Biochemist: The target is a retroviral aspartyl protease from a Chloroflexota bacterium: MGTFNVTVEVAAGPDGPFEAMEALVDTGATFSLVPASILRRLGIEPTHRRRFMIADGSSVERDAGWGMFRIDGLESPSLVIFGDEGAWPLLGAFTLEAFGLGVDPVQQELIPVDGYLVGIRMDNGS

The starting nanobody, numbered sequentially, is: DVQLVESGGGLVQPGGSLRLSCAASGFTFSSSIMGWFRQAPGKEREFIGSINWDTKSTFYAVSEKGRFTISRDNSKNTLYLQMNSLRPEDTAVYYCAAASEYNFDSYSYWGQGTLVTVSS

Predicted structure:
Amino acid sequence: MGTFNVTVEVAAGPDGPFEAMEALVDTGATFSLVPASILRRLGIEPTHRRRFMIADGSSVERDAGWGMFRIDGLESPSLVIFGDEGAWPLLGAFTLEAFGLGVDPVQQELIPVDGYLVGIRMDNGS
Amino acid sequence: DVQLVESGGGLVQPGGSLRLSCAASGFTFSSSIMGWFRQAPGKEREFIGSINWDTKSTFYAVSEKGRFTISRDNSKNTLYLQMNSLRPEDTAVYYCAAASEYNFDSYSYWGQGTLVTVSS
């Protein structure tokens, strides 16, 4: 599956202010991730911690919080992971589901998904 | 093997400008996210900014306040940092780094650094 950037906006709440950023779409990532310095600037505070397995088999803990995301004019709250300084923002599966979005891997774009994300193949070709 | 080689550092007066370059080899530069970092004496390494392979999408740390501009030339495998309105607080070793596309911890390759000194 290829990866691609989309523009997302993030805010602490629905009243903004929103900050636009390019996020890399990564359906292999459970949660969206934004560098902690951006989240703190927006006024988003961590509410809990989450543990993750990383590629070398070890685990890491990261702060997690809630942000308001805006994609193509639609808004939804979403869990967001506080990333290390310099991390590229990621748009993960949790946020995509909150917006009812999936990925077209051929066209490399976000597409609407009507209720099912698991295992249903379309028989009319790709 | 991957190599990142910074150049362009030196002594500059406050208010001056410098352009740093980073020559990259040993990986597919045109599909990599690239970043600049710096480390002042006695301080932790600090993120400056990064640029996507599309050459247009950039992400800067808050502390830069529009004084620094990152660019890249994929045909020359070279990353650039234009620094303007330099201050003594910008004195540091500046590092080029290459990120993994899929790892949010995420800068896997580093250059040796180039020293920038801002002093009258």

Structural biologist: All structures and binding effects here are predicted, not measured.

Biochemist: The first variant swaps the binder's isoleucine 33 to phenylalanine in CDR1 and asparagine 52 to methionine in CDR2. Both original residues touch target Trp88, and Asn52 hydrogen-bonds to target Asn5. Is affinity better?

Structural biologist: No, predicted affinity is poorer, so the starting design remains the parent. No reliable binding pose emerges to show why.

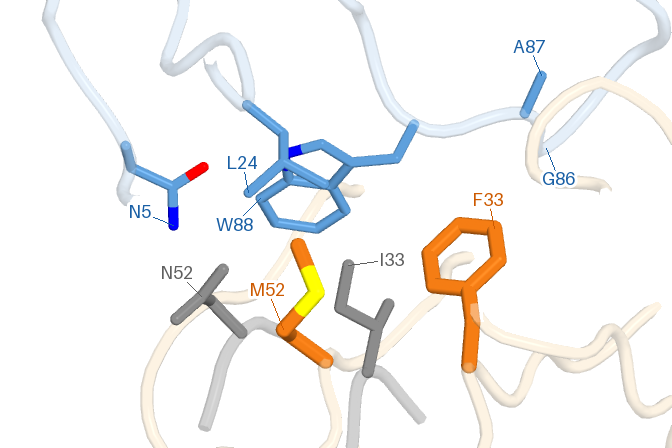
Isoleucine 33 to phenylalanine and asparagine 52 to methionine, with old side chains gray, new ones orange, and target residues, including Asn5 and Trp88, blue. The close-ups each come from a single predicted structure, whose polar contacts are dashed; the text counts only contacts that most of the models share.

Biochemist: Binder Phe59 in CDR2 rests against target Pro35 and Ile38, while Tyr107 in CDR3 hydrogen-bonds to the target's Gly86 backbone. Would phenylalanine 59 to aspartate with tyrosine 107 to leucine bind worse or better?

Structural biologist: Worse, by prediction. The pose is uncertain, but aspartate probably suits those nonpolar neighbours poorly, and leucine's side chain cannot hydrogen-bond.

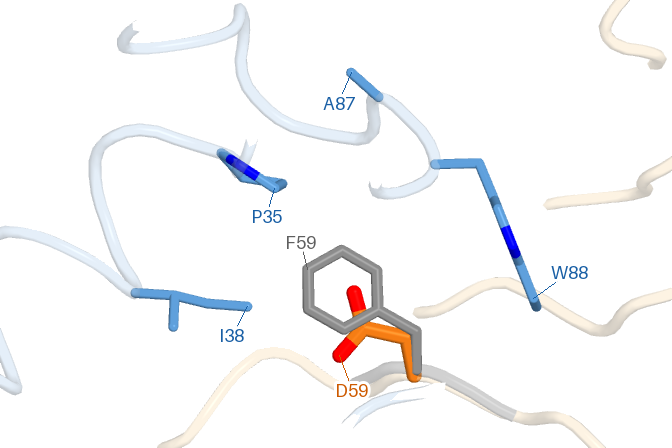
Phenylalanine 59 to aspartate, overlaid on the parent's pose near target Pro35 and Ile38.

Biochemist: Binder Tyr102, unlike Ile33 and Phe59, has no steady partner. Do isoleucine 33 to proline, phenylalanine 59 to tyrosine and tyrosine 102 to lysine strengthen binding?

Structural biologist: No, modelled binding weakens, without a dependable pose. Proline might distort CDR1 beside target Trp88, though its effect isn't isolated.

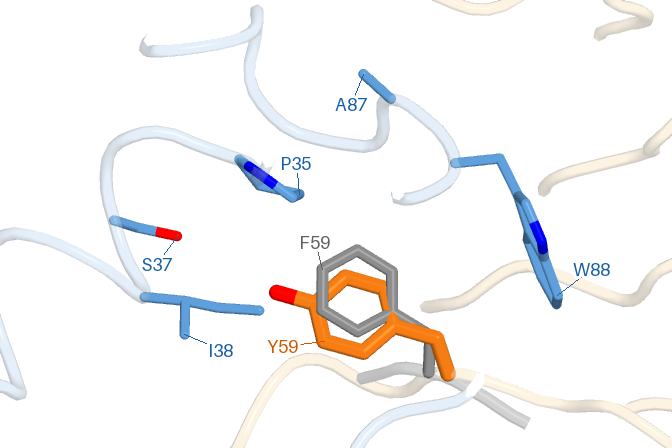
Phenylalanine 59 to tyrosine, near target Pro35, Ile38 and Trp88.

Biochemist: What is the net effect of isoleucine 33 to leucine and phenylalanine 104 to lysine, where the parent touches target Trp88 and Leu90 respectively?

Structural biologist: A predicted loss. The new contacts are unresolved, but putting a charge beside Leu90 could be costly.

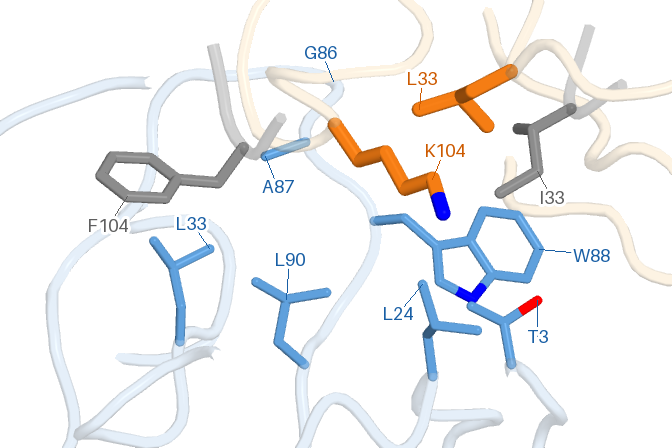
Isoleucine 33 to leucine and phenylalanine 104 to lysine, near target Trp88 and Leu90.

Biochemist: Binder Ile33 and Ser50 both meet target Trp88. Your verdict on isoleucine 33 to tyrosine with serine 50 to leucine: tighter, looser or the same?

Structural biologist: Looser, as computed, with no trustworthy pose. Two larger side chains may crowd that tryptophan.

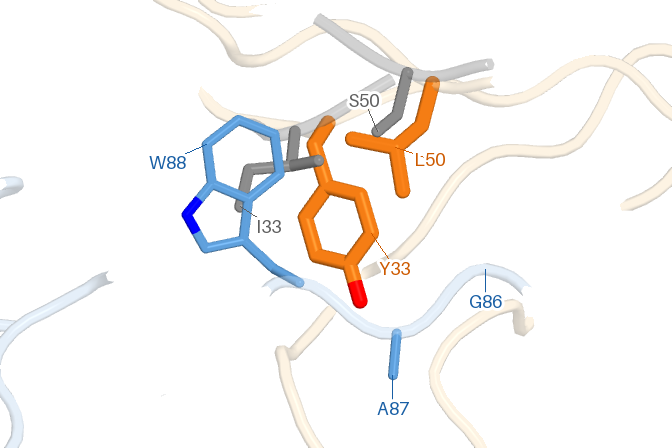
Isoleucine 33 to tyrosine and serine 50 to leucine, near target Trp88.

Biochemist: Binder Asp105 forms a salt bridge with target Arg62. Does aspartate 105 to glutamate, with tyrosine 107 to leucine beside target Gly86, reduce affinity?

Structural biologist: Yes, predicted affinity falls. The geometry is unsettled, but both Leu107 variants lose ground, perhaps through the missing hydrogen bond.

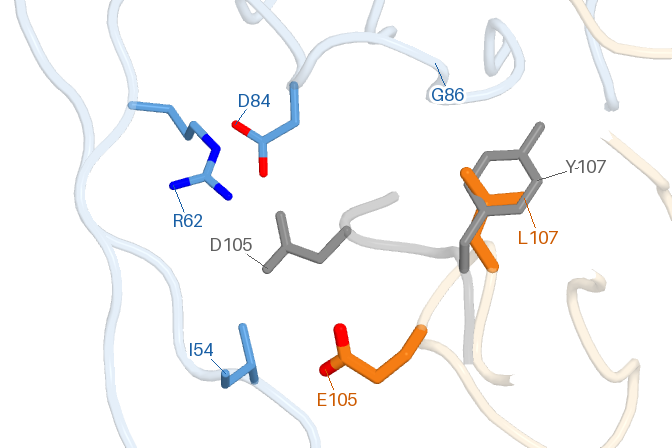
Aspartate 105 to glutamate and tyrosine 107 to leucine, overlaid on the parent's pose near target Arg62 and Gly86.

Biochemist: Back at the contacts with target Trp88 and Asn5, do isoleucine 33 to valine and asparagine 52 to arginine improve affinity?

Structural biologist: No, it is expected to be poorer. The binder can't be placed reliably, so reduced packing or an awkward charge are only guesses.

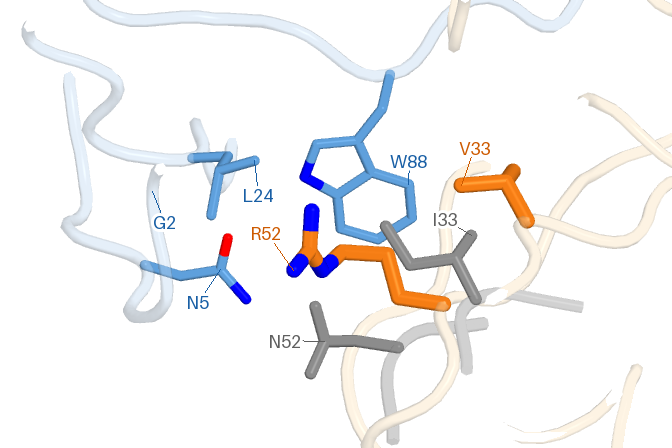
Isoleucine 33 to valine and asparagine 52 to arginine, near target Asn5 and Trp88.

Biochemist: Would isoleucine 33 to proline, against target Trp88, and tyrosine 102 to glutamate, with no stable contact to lose, make binding worse or better?

Structural biologist: Worse in the prediction, and the pose is unclear. Every variant replacing Ile33 has suffered, suggesting its shape matters, although it never changes alone.

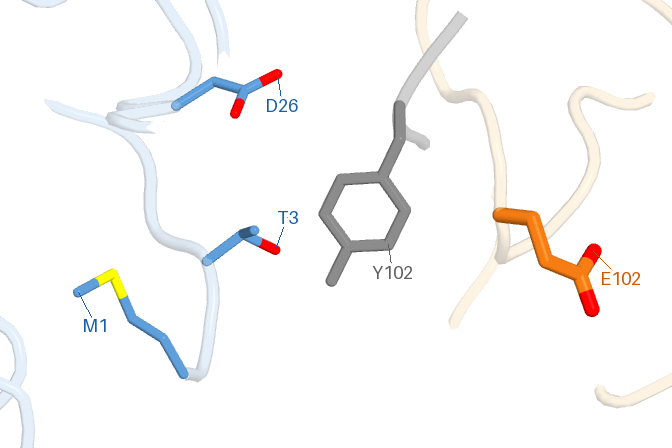
Tyrosine 102 to glutamate, overlaid on the parent's pose near target Met1, Thr3 and Asp26.

Biochemist: In CDR3, Glu101 lacks a steady partner, while Phe104 meets target Leu90 and Asp105 target Arg62. What comes of glutamate 101 to tryptophan, phenylalanine 104 to valine and aspartate 105 to arginine?

Structural biologist: A net loss in computed binding. No convincing pose appears, though the new arginine might repel Arg62.

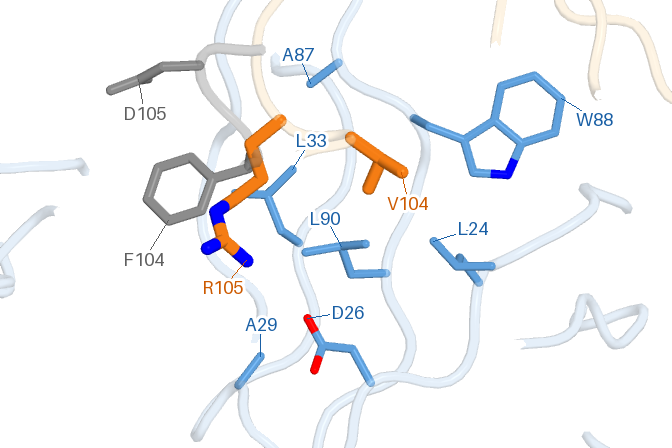
Phenylalanine 104 to valine and aspartate 105 to arginine, overlaid on the parent's pose near target Leu33 and Leu90.

Biochemist: Binder Ser50 and Ser57 lie against target Trp88, and Ser57 also touches target Glu22. Is serine 50 to valine with serine 57 to arginine tighter, looser or the same?

Structural biologist: Looser, by prediction. The contacts are uncertain, but small residues may fit best beside that ring.

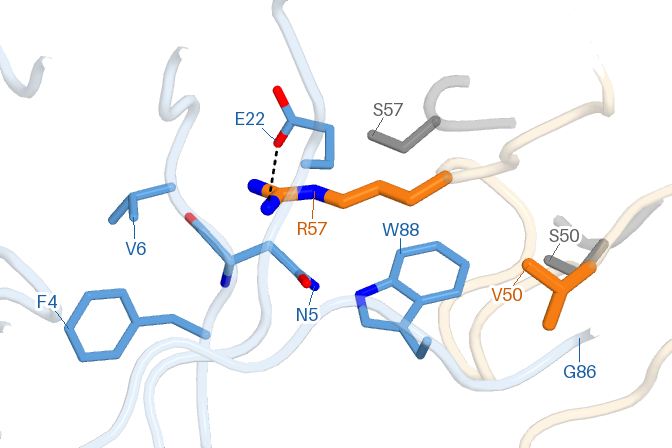
Serine 50 to valine and serine 57 to arginine, near target Glu22 and Trp88.

Biochemist: Do phenylalanine 104 to tyrosine and aspartate 105 to valine, at the contacts with target Leu90 and Arg62, reduce affinity?

Structural biologist: No, predicted affinity rises greatly, and this becomes the parent. Tyr104 contacts target Leu24 and Leu90 and hydrogen-bonds to Asp26. Val105 trades the salt bridge for target Leu33 and Leu90, and binder Phe59 gains target Pro89. Covering those leucines plausibly outweighs the ion pair, but neither swap earns sole credit.

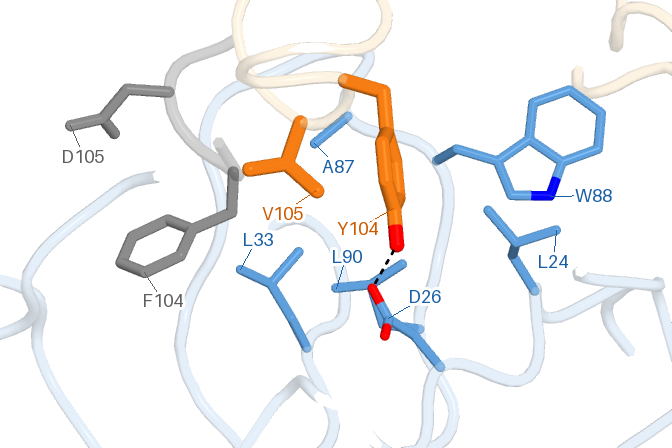
Phenylalanine 104 to tyrosine and aspartate 105 to valine near target Leu24, Asp26, Leu33 and Leu90, with the old binder overlaid on the new pose.

Biochemist: Binder Asn103 grazes target Ile54, while Tyr104 and Tyr107 hydrogen-bond to target Asp26 and Gly86. Do asparagine 103 to glycine, tyrosine 104 to phenylalanine and tyrosine 107 to histidine strengthen binding?

Structural biologist: No, modelled binding weakens sharply, leaving no credible pose. Removing both hydroxyls and loosening the loop could each contribute.

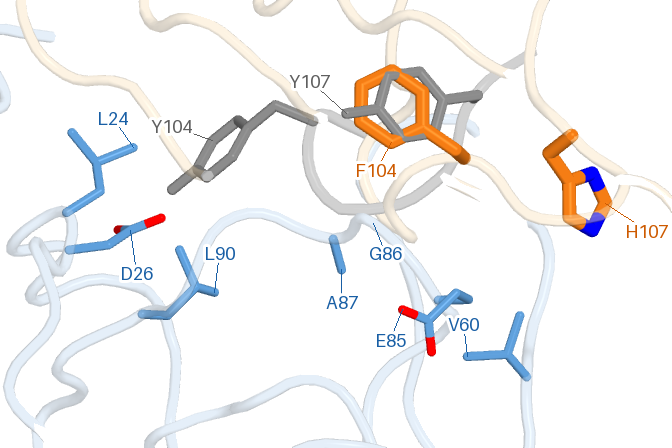
Tyrosine 104 to phenylalanine and tyrosine 107 to histidine, overlaid on the parent's pose near target Asp26 and Gly86.

Biochemist: What is the net effect of asparagine 52 to phenylalanine, glutamate 101 to arginine and tyrosine 102 to glycine? Only Asn52 has steady partners, target Asn5 and Trp88.

Structural biologist: A predicted gain, and all three carry forward. Binder Phe52 lies against target Asn5, Leu24 and Trp88, while Arg101 and Gly102 merely brush target Met1 and Ala55. The ring's packing may offset losses elsewhere: binder Tyr104 releases target Asp26 and Leu90, and Phe59 releases target Pro89.

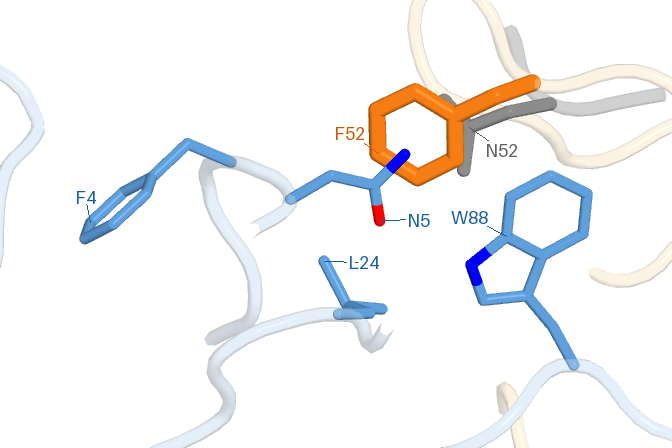
Asparagine 52 to phenylalanine, near target Asn5, Leu24 and Trp88.

Biochemist: Binder Ala99 has no lasting contact, and Ser106 skims target Arg62 and Asp84. Your verdict on alanine 99 to leucine with serine 106 to tyrosine?

Structural biologist: About the same predicted binding, so the parent stays. Leu99 grazes target Trp88 and Tyr106 rests on target Ile54 and Val60. These contacts don't explain why nothing is gained.

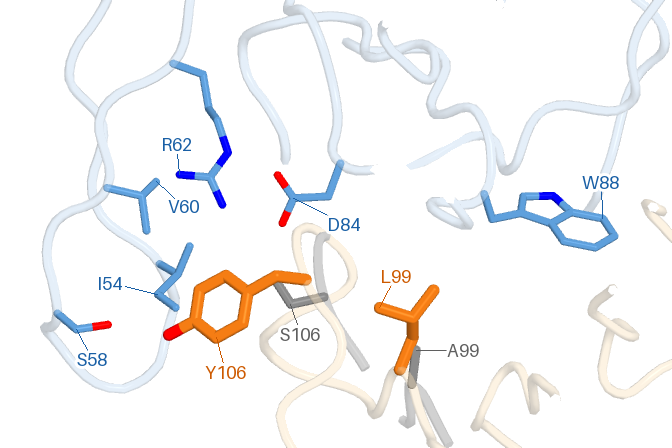
Alanine 99 to leucine and serine 106 to tyrosine, near target Ile54, Val60 and Trp88.

Biochemist: Do the binder swaps phenylalanine 52 to proline and serine 106 to glycine reduce affinity? That ring spans target Asn5, Leu24 and Trp88, whereas the serine's contacts are marginal.

Structural biologist: Yes, computed affinity drops steeply. Pro52 keeps only Trp88, Gly106 brushes target Asp84, and binder Phe59 leaves target Pro35 and Ile38. New hydrogen bonds, from binder Asp54 to target Asn5 and between the backbones of binder Val105 and target Asp84, apparently cannot replace the lost packing.

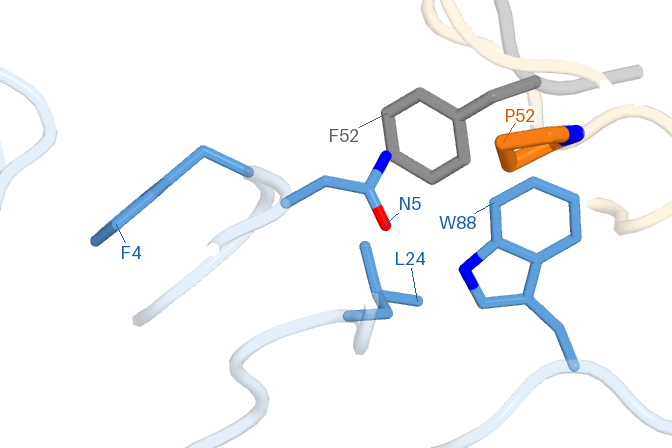
Phenylalanine 52 to proline, near target Asn5, Leu24 and Trp88.

Biochemist: The parent's Phe59 touches target Pro35, Ile38 and Trp88, and its Val105 touches target Leu33. What is the net effect of phenylalanine 59 to tyrosine and valine 105 to tryptophan?

Structural biologist: A gain in predicted binding, making this the parent. Tyr59 contacts target Met21, Trp88 and Pro89 and hydrogen-bonds to the Glu22 backbone. Trp105 covers the target's Phe52, Ile54 and Val60. The added hydroxyl, the broader hydrophobic surface, or both could be responsible.

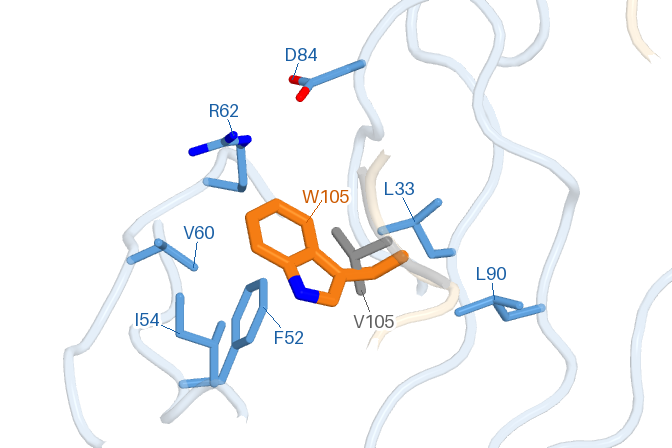
Valine 105 to tryptophan, near target Phe52, Ile54 and Val60.

Biochemist: Take tyrosine 59 to phenylalanine and tryptophan 105 to aspartate at those same contacts, plus serine 100 to arginine, where the binder has no steady partner. Is affinity better?

Structural biologist: No, predicted affinity is far poorer. Phe59 loses the hydrogen bond and returns to target Pro35 and Ile38, Arg100 stays unengaged, and binder Phe47 gains target Glu85. Asp105 restores the salt bridge with target Arg62, seemingly a poor substitute for tryptophan's packing.

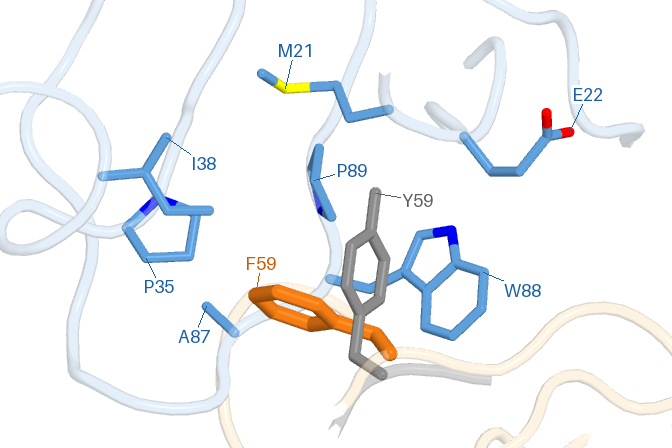
Tyrosine 59 to phenylalanine, near target Glu22, Pro35 and Ile38.

Biochemist: Which design comes out best?

Structural biologist: The one carrying Phe52, Tyr59, Arg101, Gly102, Tyr104 and Trp105, with a confidently modelled interface and far better predicted binding than the start: DVQLVESGGGLVQPGGSLRLSCAASGFTFSSSIMGWFRQAPGKEREFIGSIFWDTKSTYYAVSEKGRFTISRDNSKNTLYLQMNSLRPEDTAVYYCAAASRGNYWSYSYWGQGTLVTVSS

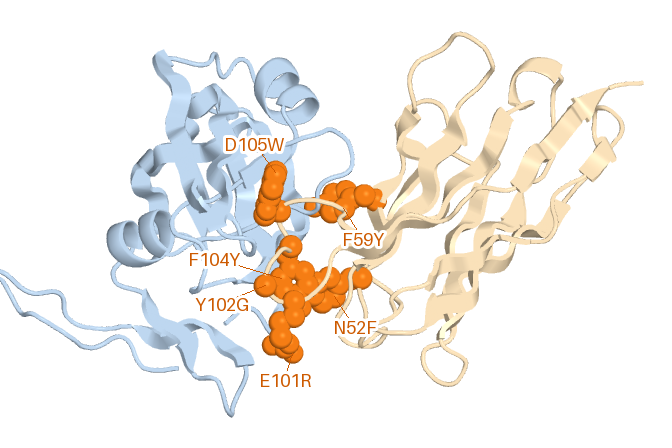
The whole final complex, target pale blue and binder pale orange, with side chains that differ from the start as orange spheres.

Biochemist: So what does this target want from a binder?

Structural biologist: The predictions favor surrounding target Trp88 with the binder's branched Ile33, small Ser50 and Ser57, and aromatic Phe52 and Tyr59. They favor binder rings at 52, 53 and 104 against target Leu24, and a large hydrophobic residue at 105 over target Phe52, Ile54 and Val60. Binder tyrosines 59 and 107 add hydrogen bonds to the target backbone at Glu22 and Gly86, with framework Phe47 also touching Gly86.

They disfavor proline at 33 or 52, extra bulk at 33, 50 or 57, charges at 52, 59, 104 or 105, and replacing Tyr107. Because the swaps always come in groups, each of these preferences remains an inference.